# Mutating a nanobody against a Fido domain protein

The target was a Fido domain-containing protein from Bacillales: MYVALTREQIIGLHDELLNLYGGMPGEKEPGLIDSLVVKPFTTYFGEEQYPGLFLKAAVYLHGFAIAQYFNDGNKRTGVYCALVFLDLNGYELTASWEELYDVALMVANKQMGLDELAIWLESNSVERRENDNE

The starting nanobody, numbered sequentially along the chain like the target, was: QVQLVESGGGLVQVGGSLRLSCVVSGSDGPILIMGWYRQAPGKRREMVADILGEDFARYAGSVKGRFTISRDNAKKTSYLQMNNVKPEDTGVYYCRLLIIRSYWGQGTQVTVSS

Folding the sequences together gives this model.
């Protein structure tokens, strides 16, 4: 089963990014991110709504890109959440920061949907090899 | 240019302790995860521990309770405290980072003898 990001991890990532890049701290409203924390693993009537690793990663990025959970740094937080989520589950992005941030902007501008984003993430990721001789 | 320098390896007796360090230079963005992997002769490289931020550590089952990972973000340094070492802990220990992509150090040898 996949390792989910916790509320505390998402907040910690956001806070670290603000320490480095600046911006207004905090959630836009108290508790607002709780819905995103649970969203990738949501089930209805026992059925996963976002099956698969890359669709779940896309939910993190897409959610932050289209909504304001924090006062600042939402798109960047979404990117890093997806990146960390994939890494914790044994996958590494092969795309550059510029490519990944451009994709996040496309999502924010509604030029790329959730399913398209999941496909993009999968196409730009490789499974981490336990032996990196190759 | 990101550079990783592992240190602290060497010879240690069974039941003893070592502290490994990894100092990072040249990084342009946040270091999201710092971690340690190891490779014994003839075996695959395996995860030993990693840490997200300063608070969220994970451990391989074989080292849980004996090893502790920590990091100092101001010094861009991670530490692996290895206590109560066993012969199966012998191997080359590699520092690993996640910034946007992963970065690996060149490794430091740990040898555990009886």
């Amino acid at each position: 089963m996949y390792v989910a990001l916790t509320r505390e991890q998402i907040i910690g990532l956001h806070d670290e990014l603000l320490n480095l890049y600046g911006g207004m701290p905090g959630e836009k409203e108290p508790g607002l991110i709780d819905s995103l924390v649970v969203k990738p693993f949501t089930t209805y009537f026992g059925e996963e709504q976002y099956p698969g690793l890359f669709l779940k990663a896309a939910v993190y990025l897409h959610g932050f890109a289209i909504a304001q959970y924090f006062n600042d740094g939402n798109k960047r937080t979404g990117v890093y959440c997806a990146l960390v989520f994939l890494d914790l589950n044994g996958y590494e992005l092969t795309a550059s920061w510029e490519e990944l941030y451009d994709v996040a902007l496309m999502v924010a501008n509604k030029q790329m949907g959730l399913d398209e984003l999941a496909i993009w993430l999968e196409s730009n990721s490789v499974e981490r090899r336990e032996n990196d001789n190759e | 240019q990101v550079q990783l320098v592992e240190s602290g390896g060497g010879l240690v007796q069974v039941g003893g302790s070592l502290r490994l360090s990894c100092v990072v230079s040249g990084s342009d963005g946040p270091i999201l995860i710092m971690g340690w992997y190891r490779q014994a002769p003839g075996k695959r490289r395996e995860m030993v521990a990693d840490i997200l931020g300063e608070d969220f550590a994970r451990y391989a089952g074989s080292v849980k309770g004996r090893f502790t990972i920590s990091r100092d973000n101001a010094k861009k340094t991670s530490y692996l405290q290895m206590n109560n070492v066993k012969p199966e802990d012998t191997g080359v220990y590699y520092c690993r980072l996640l910034i946007i992509r992963s970065y690996w150090g060149q490794g430091t040898q740990v040898t555990v003898s009886s």

Nothing was tested at the bench, so every structure and every change in binding described here is a computed prediction.

Step 1. The first mutation, p.Ile99Val, shortened a CDR3 residue of the nanobody that only grazed the target's Leu83. It was predicted to be neutral, and the starting design remained the template. Valine brushed Leu83 just as lightly, so the missing methyl group had probably contributed little.

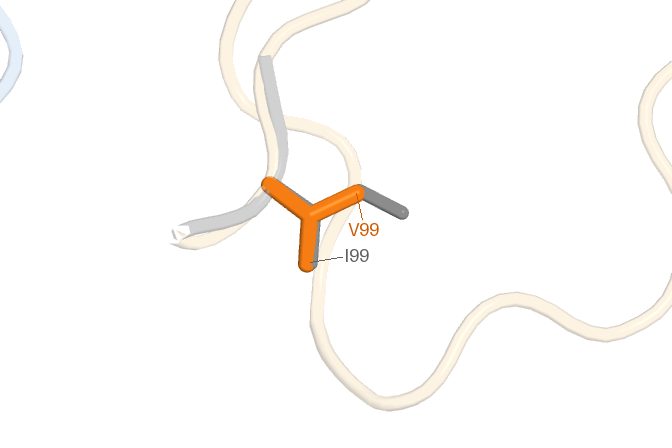
The nanobody's p.Ile99Val mutation, with no target residue near enough to draw; close-ups show the old side chain in gray, the new one in orange and target residues in blue. Here and below, any dashes link polar atoms that lie close in one sampled model; some don't hold up in repeat predictions, and the text doesn't count them.

Step 2. In CDR2, p.Arg58Ile replaced an arginine that lay against the target's Leu88 and hydrogen-bonded to its backbone. Computed binding went down sharply, and the mutation was dropped. The variant could not be placed reliably on the target. Isoleucine has no side-chain hydrogen-bond donor, which may explain the loss.

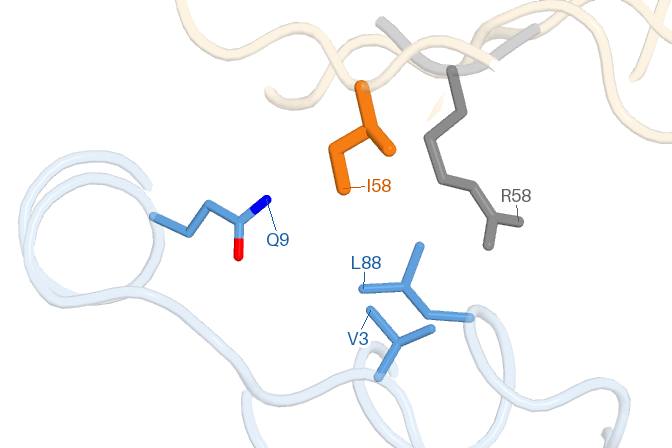
Close-up of p.Arg58Ile with the target's Val3, Gln9 and Leu88.

Step 3. The mutation p.Arg101Lys swapped one positive side chain for another in CDR3, where the arginine made only glancing contact with the target's Leu93. Predicted affinity was essentially unchanged, so the template stayed. Lysine found no consistent partner, suggesting that the light touch on Leu93 was worth little.

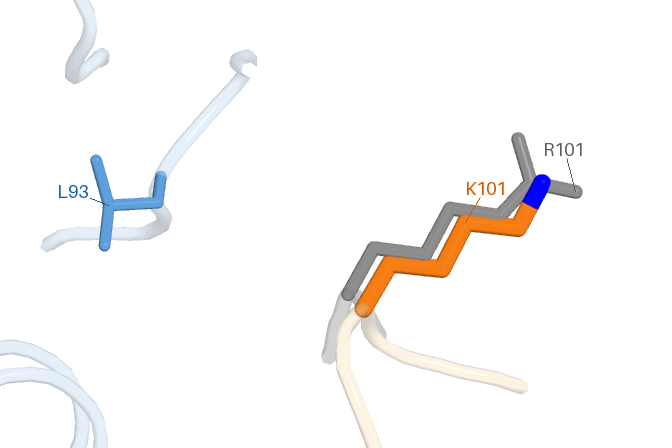
Close-up of p.Arg101Lys with the target's Leu93.

Step 4. Leu32 in CDR1 nestled against Tyr80, Leu83 and Val84 on a target helix, and p.Leu32Ile changed its shape but not its size. The variant ranked worse and was set aside. Isoleucine kept Tyr80 and reached the target's Leu13 but lost Leu83 and Val84, while the nanobody's Pro30 lost contact with the target's Tyr21. Branching closer to the backbone probably fitted this hydrophobic patch less well and shifted the loop.

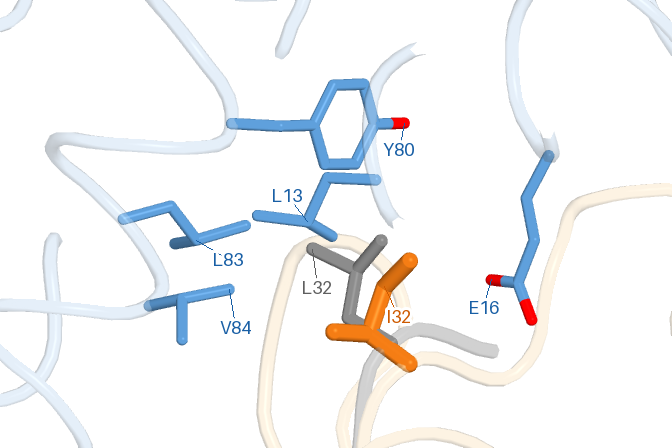
Close-up of p.Leu32Ile with the target's Leu13, Glu16, Tyr80, Leu83 and Val84.

Step 5. With p.Arg58Met, a long, flexible, uncharged side chain replaced the CDR2 arginine bonded to the backbone of the target's Leu88. This was predicted to be strongly deleterious and was not kept. No trustworthy binding pose emerged. Methionine can mimic arginine's greasy stem but not its polar tip, so both substitutions at this position pointed to a need for the hydrogen bond or the charge.

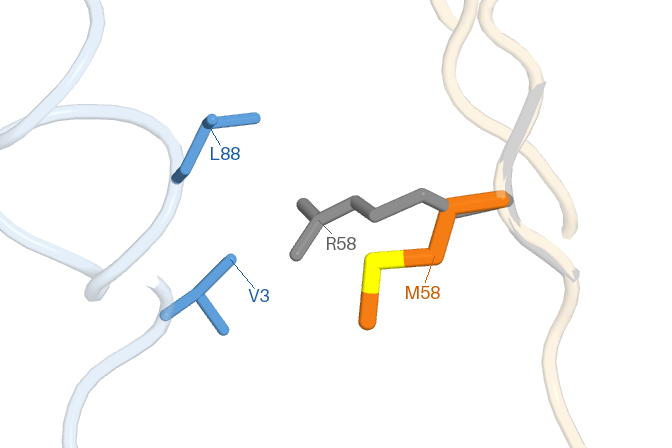
Close-up of p.Arg58Met, with the variant overlaid on the earlier design's pose, showing the target's Val3 and Leu88.

Step 6. Next came p.Ile33Tyr, at a CDR1 residue that rested against the target's Asp87. Predicted affinity fell steeply, leaving the template as it was. The variant's position on the target was uncertain, so its contacts offered no explanation. One possibility is that an aromatic ring was too bulky for the space beside Asp87.

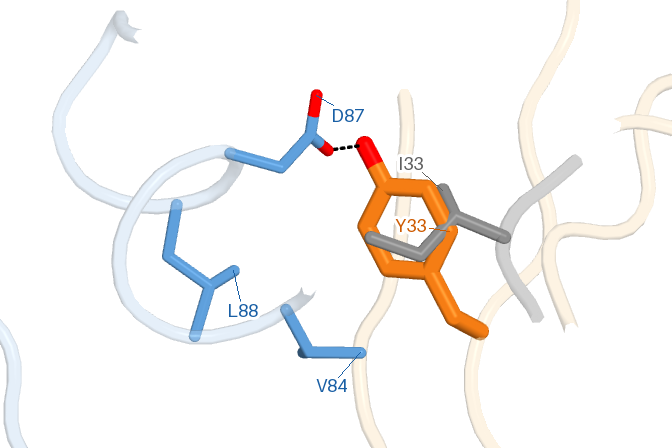
Close-up of p.Ile33Tyr with the target's Val84, Asp87 and Leu88.

Step 7. Pro30 in CDR1 sat against the target's Leu20, Tyr21 and Tyr80 before p.Pro30Val opened up its ring. The mutation was expected to reduce affinity and was discarded. Valine held on to Leu20 and Tyr80 but not Tyr21. It probably gave up proline's rigidity and fit without being long enough to reach new surface in exchange.

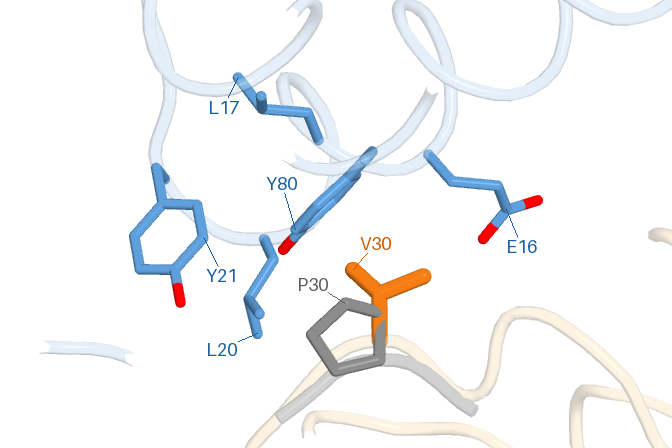
Close-up of p.Pro30Val with the target's Glu16, Leu17, Leu20, Tyr21 and Tyr80.

Step 8. This step combined p.Leu32Thr in CDR1 with p.Arg96Tyr, p.Ile99Leu and p.Arg101Leu in CDR3. Leu32 had covered the target's Tyr80, Leu83 and Val84, while Arg96 formed salt bridges with its Asp87 and Glu92 and lay against its Arg128, despite their like charges. Ile99 and Arg101 had only skimmed the target's Leu83 and Leu93, respectively. The combination ranked far worse and was rejected. It gave no dependable pose, and no single mutation could be blamed, although losing the hydrophobic leucine and the salt bridges seemed the likeliest causes.

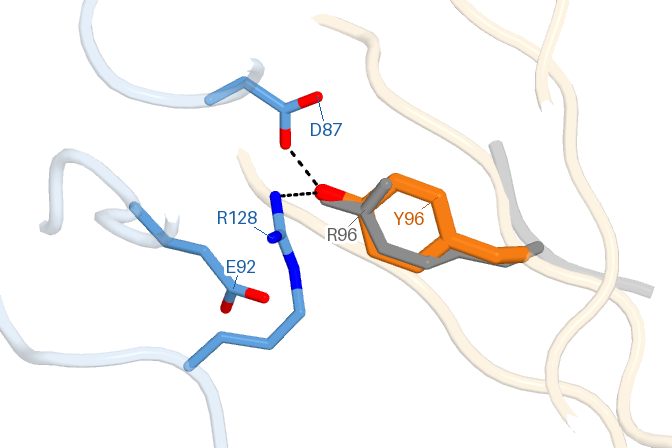
Close-up of p.Arg96Tyr with the target's Asp87, Glu92 and Arg128.

Step 9. On its own, p.Arg96His changed the CDR3 arginine that bridged the target's Asp87 and Glu92. Computed binding went down, and the arginine stayed. The variant's binding geometry was left unresolved. Histidine is shorter and mostly uncharged at neutral pH, so it probably could not serve both acids. Easing any repulsion from the target's Arg128 apparently did not make up for that.

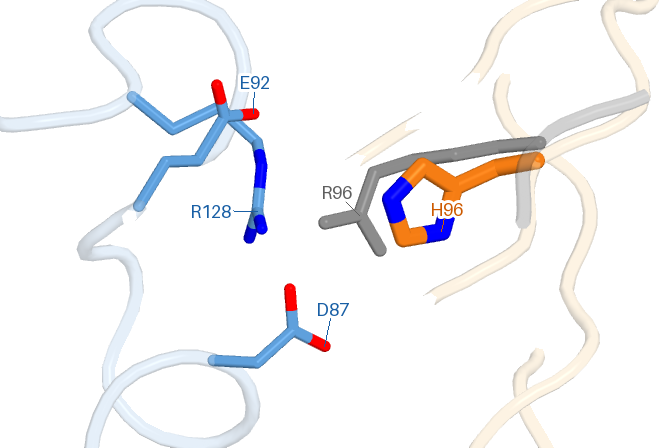
Close-up of p.Arg96His with the target's Asp87, Glu92 and Arg128.

Step 10. The mutation p.Ile99Tyr put an aromatic ring at the CDR3 position that just brushed the target's Leu83. Predicted affinity rose, and this variant became the template. Tyrosine itself made no lasting contact with the target, but the nanobody's Arg101 gained a hydrogen bond to the backbone of the target's Thr94. The benefit may therefore have been indirect, arising from a change in how the loop sat.

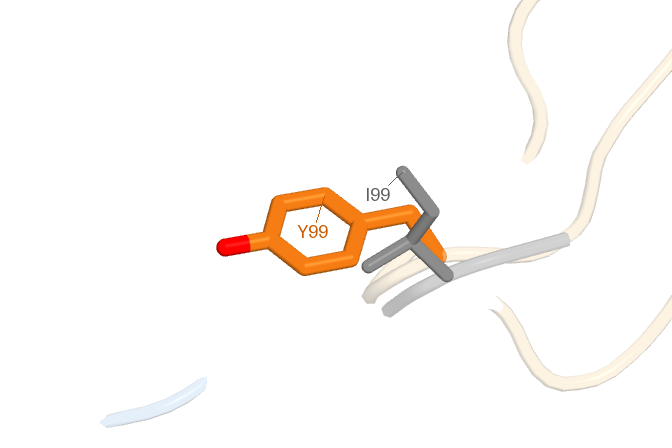
Close-up of p.Ile99Tyr, with no target residue near enough to draw.

Step 11. All three CDRs changed at once, through p.Gly29Val, p.Ile33Arg, p.Phe56Asn and p.Arg96Lys. Gly29 had lightly touched the target's Tyr21, Ile33 had leaned on its Asp87, Phe56 had covered its Glu8 and Gln9, and Arg96 had paired with its Asp87 and Glu92. The set was expected to reduce affinity greatly and was not carried forward. No convincing complex was obtained, and the mutations' effects could not be separated. Plausible costs included the lost aromatic surface at position 56 and lysine's smaller capacity for bridging two acids.

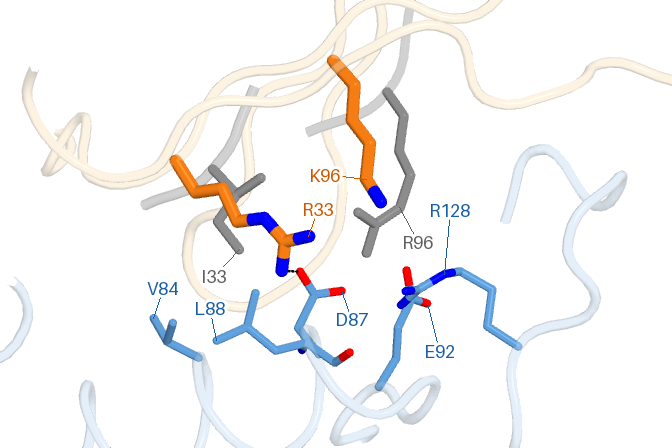
Close-up of p.Arg96Lys and p.Ile33Arg with the target's Val84, Asp87, Leu88, Glu92 and Arg128.

Step 12. Another set spanning the CDRs comprised p.Pro30Met, p.Gly53Leu, p.Tyr99Val and p.Ile100Val. Pro30 had contacted the target's Leu20, Tyr21 and Tyr80, and Ile100 its Trp97, whereas Gly53 and Tyr99 had no regular partners. Together the mutations were predicted to be beneficial, and all four entered the template. Met30 left Tyr21 but stretched across the target's Leu13, Glu16, Leu17, Leu20 and Tyr80, and Leu53 settled against Gly12, Leu13 and Glu16. Val100 touched both Leu83 and Trp97, while Val99 grazed Leu83. In the nanobody's framework, Tyr37 gained packing against the target's Arg128 and Arg45 picked up a salt bridge to its Asp132, though Leu98 in CDR3 lost contact with its Val84. Fuller coverage of the helix bearing Leu13 was a likely reason for the gain, but no mutation could be credited alone.

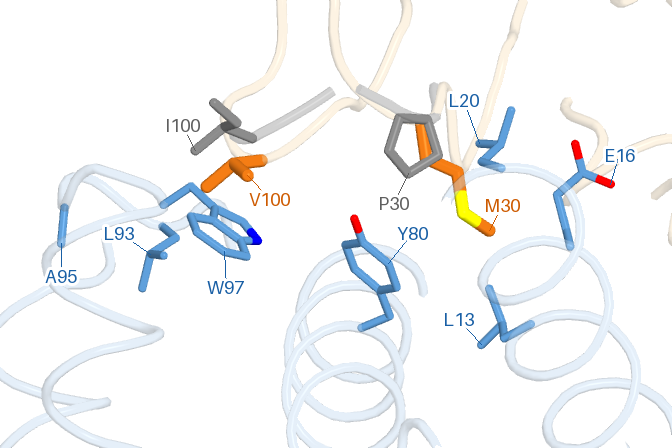
Close-up of p.Pro30Met and p.Ile100Val with the target's Leu13, Glu16, Leu20, Tyr80, Leu93, Ala95 and Trp97.

Step 13. The mutation p.Met30Leu revisited the CDR1 residue now spread over the target's Leu13, Glu16, Leu17, Leu20 and Tyr80. Computed binding hardly moved, and methionine was retained. Leucine kept Glu16, Leu20 and Tyr80, so the extra reach to Leu13 and Leu17 seemed dispensable. Unlike the shorter valine tried earlier, both side chains extended to Glu16, although valine had been tested in a different template.

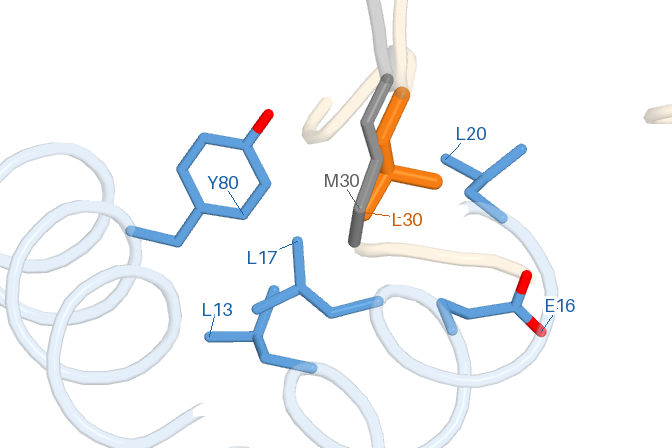
Close-up of p.Met30Leu with the target's Leu13, Glu16, Leu17, Leu20 and Tyr80.

Step 14. In CDR3, p.Ser102Thr added a methyl group to a serine that hydrogen-bonded to the target's Glu92. The variant ranked about level with the template and did not replace it. Threonine rested against Glu92 without the hydrogen bond, and the nanobody's Arg96 lost its salt bridge to the same residue. Either the new packing compensated, or those polar links to Glu92 mattered less than they appeared to.

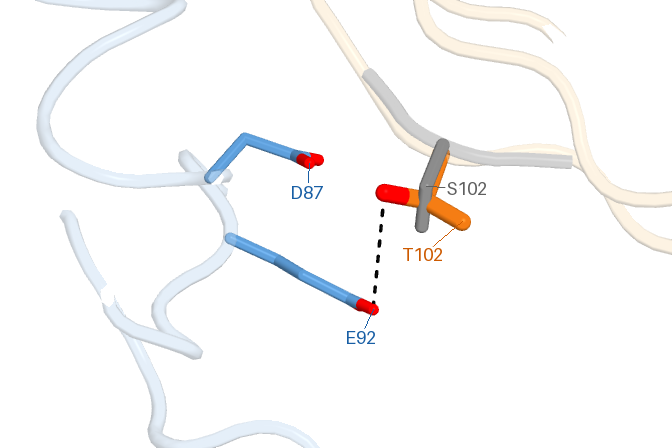
Close-up of p.Ser102Thr with the target's Asp87 and Glu92.

Step 15. Here p.Leu52His and p.Phe56Ser in CDR2 accompanied p.Val100Leu and p.Ser102Asn in CDR3. On the target, Leu52 had contacted Gln9 and Val84, Phe56 had covered Glu8 and Gln9, Val100 had met Leu83 and Trp97, and Ser102 had bonded to Glu92. Predicted affinity fell a long way, and none of the mutations was adopted. The variant could not be positioned with any certainty. Making two hydrophobic CDR2 residues polar may have weakened that side of the interface, but the CDR3 changes could also have contributed.

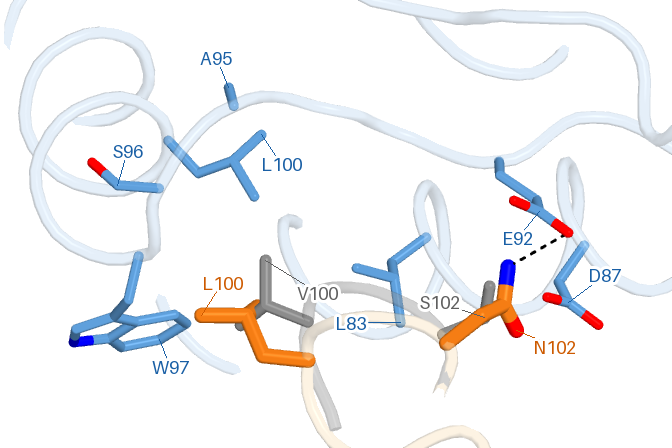
Close-up of the nanobody's p.Val100Leu and p.Ser102Asn with the target's Leu83, Asp87, Glu92, Ala95, Ser96, Trp97 and Leu100.

Step 16. The mutation p.Gly29Leu added a side chain in CDR1, where glycine had made only marginal contact with the target's Tyr21. It was expected to enhance affinity and joined the template. Leucine's contact with Tyr21 was just as marginal, so the contacts did not explain the gain. Replacing a flexible glycine may have steadied the loop.

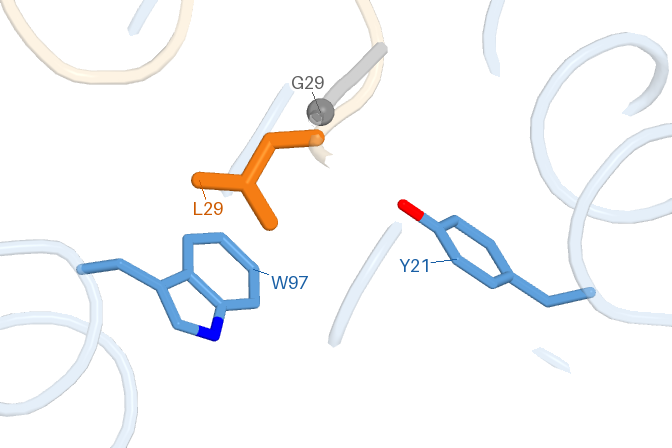
Close-up of p.Gly29Leu with the target's Tyr21 and Trp97.

The design from step 16 was the best overall. It ranked far better than the start in predicted binding, and its interface was modelled with confidence. Relative to the starting nanobody, it carried p.Gly29Leu, p.Pro30Met, p.Gly53Leu, p.Ile99Val and p.Ile100Val.

Its sequence was: QVQLVESGGGLVQVGGSLRLSCVVSGSDLMILIMGWYRQAPGKRREMVADILLEDFARYAGSVKGRFTISRDNAKKTSYLQMNNVKPEDTGVYYCRLLVVRSYWGQGTQVTVSS

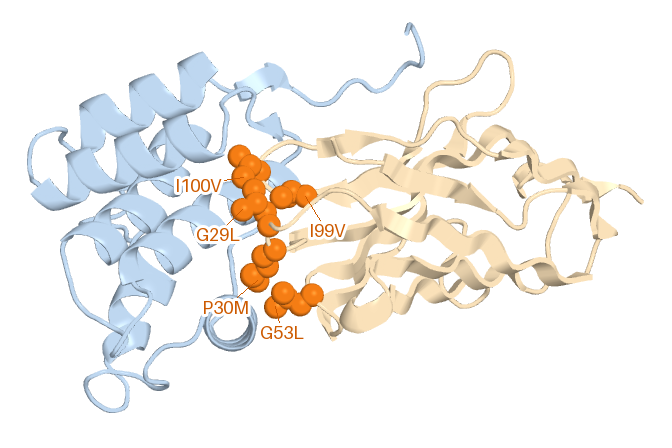
The whole final complex, with the target in pale blue, the nanobody in pale orange and the side chains that differ from the start as orange spheres.

For this target, the predictions favored broad hydrophobic coverage of the helical surface around its Leu13, Leu20, Tyr80, Leu83 and Val84. On the nanobody, that meant leucine at 32 and methionine or leucine at 30. The best design also had Leu52, Leu53 and Phe56 along the target's helix from Glu8 to Glu16, and Val100 against its Trp97, though these were only varied in groups. At the fringe, leucine was preferred to glycine at nanobody position 29, while positions 99, 101 and 102 tolerated conservative swaps.

The predictions also favored keeping two nanobody arginines: Arg58 for the backbone of the target's Leu88, and Arg96 for the acidic site formed by its Asp87 and Glu92. They argued against replacing either arginine, against tyrosine in place of the nanobody's Ile33, and against valine at its position 30 or isoleucine at 32. More tentatively, they discouraged polar replacements for the nanobody's Leu52 and Phe56.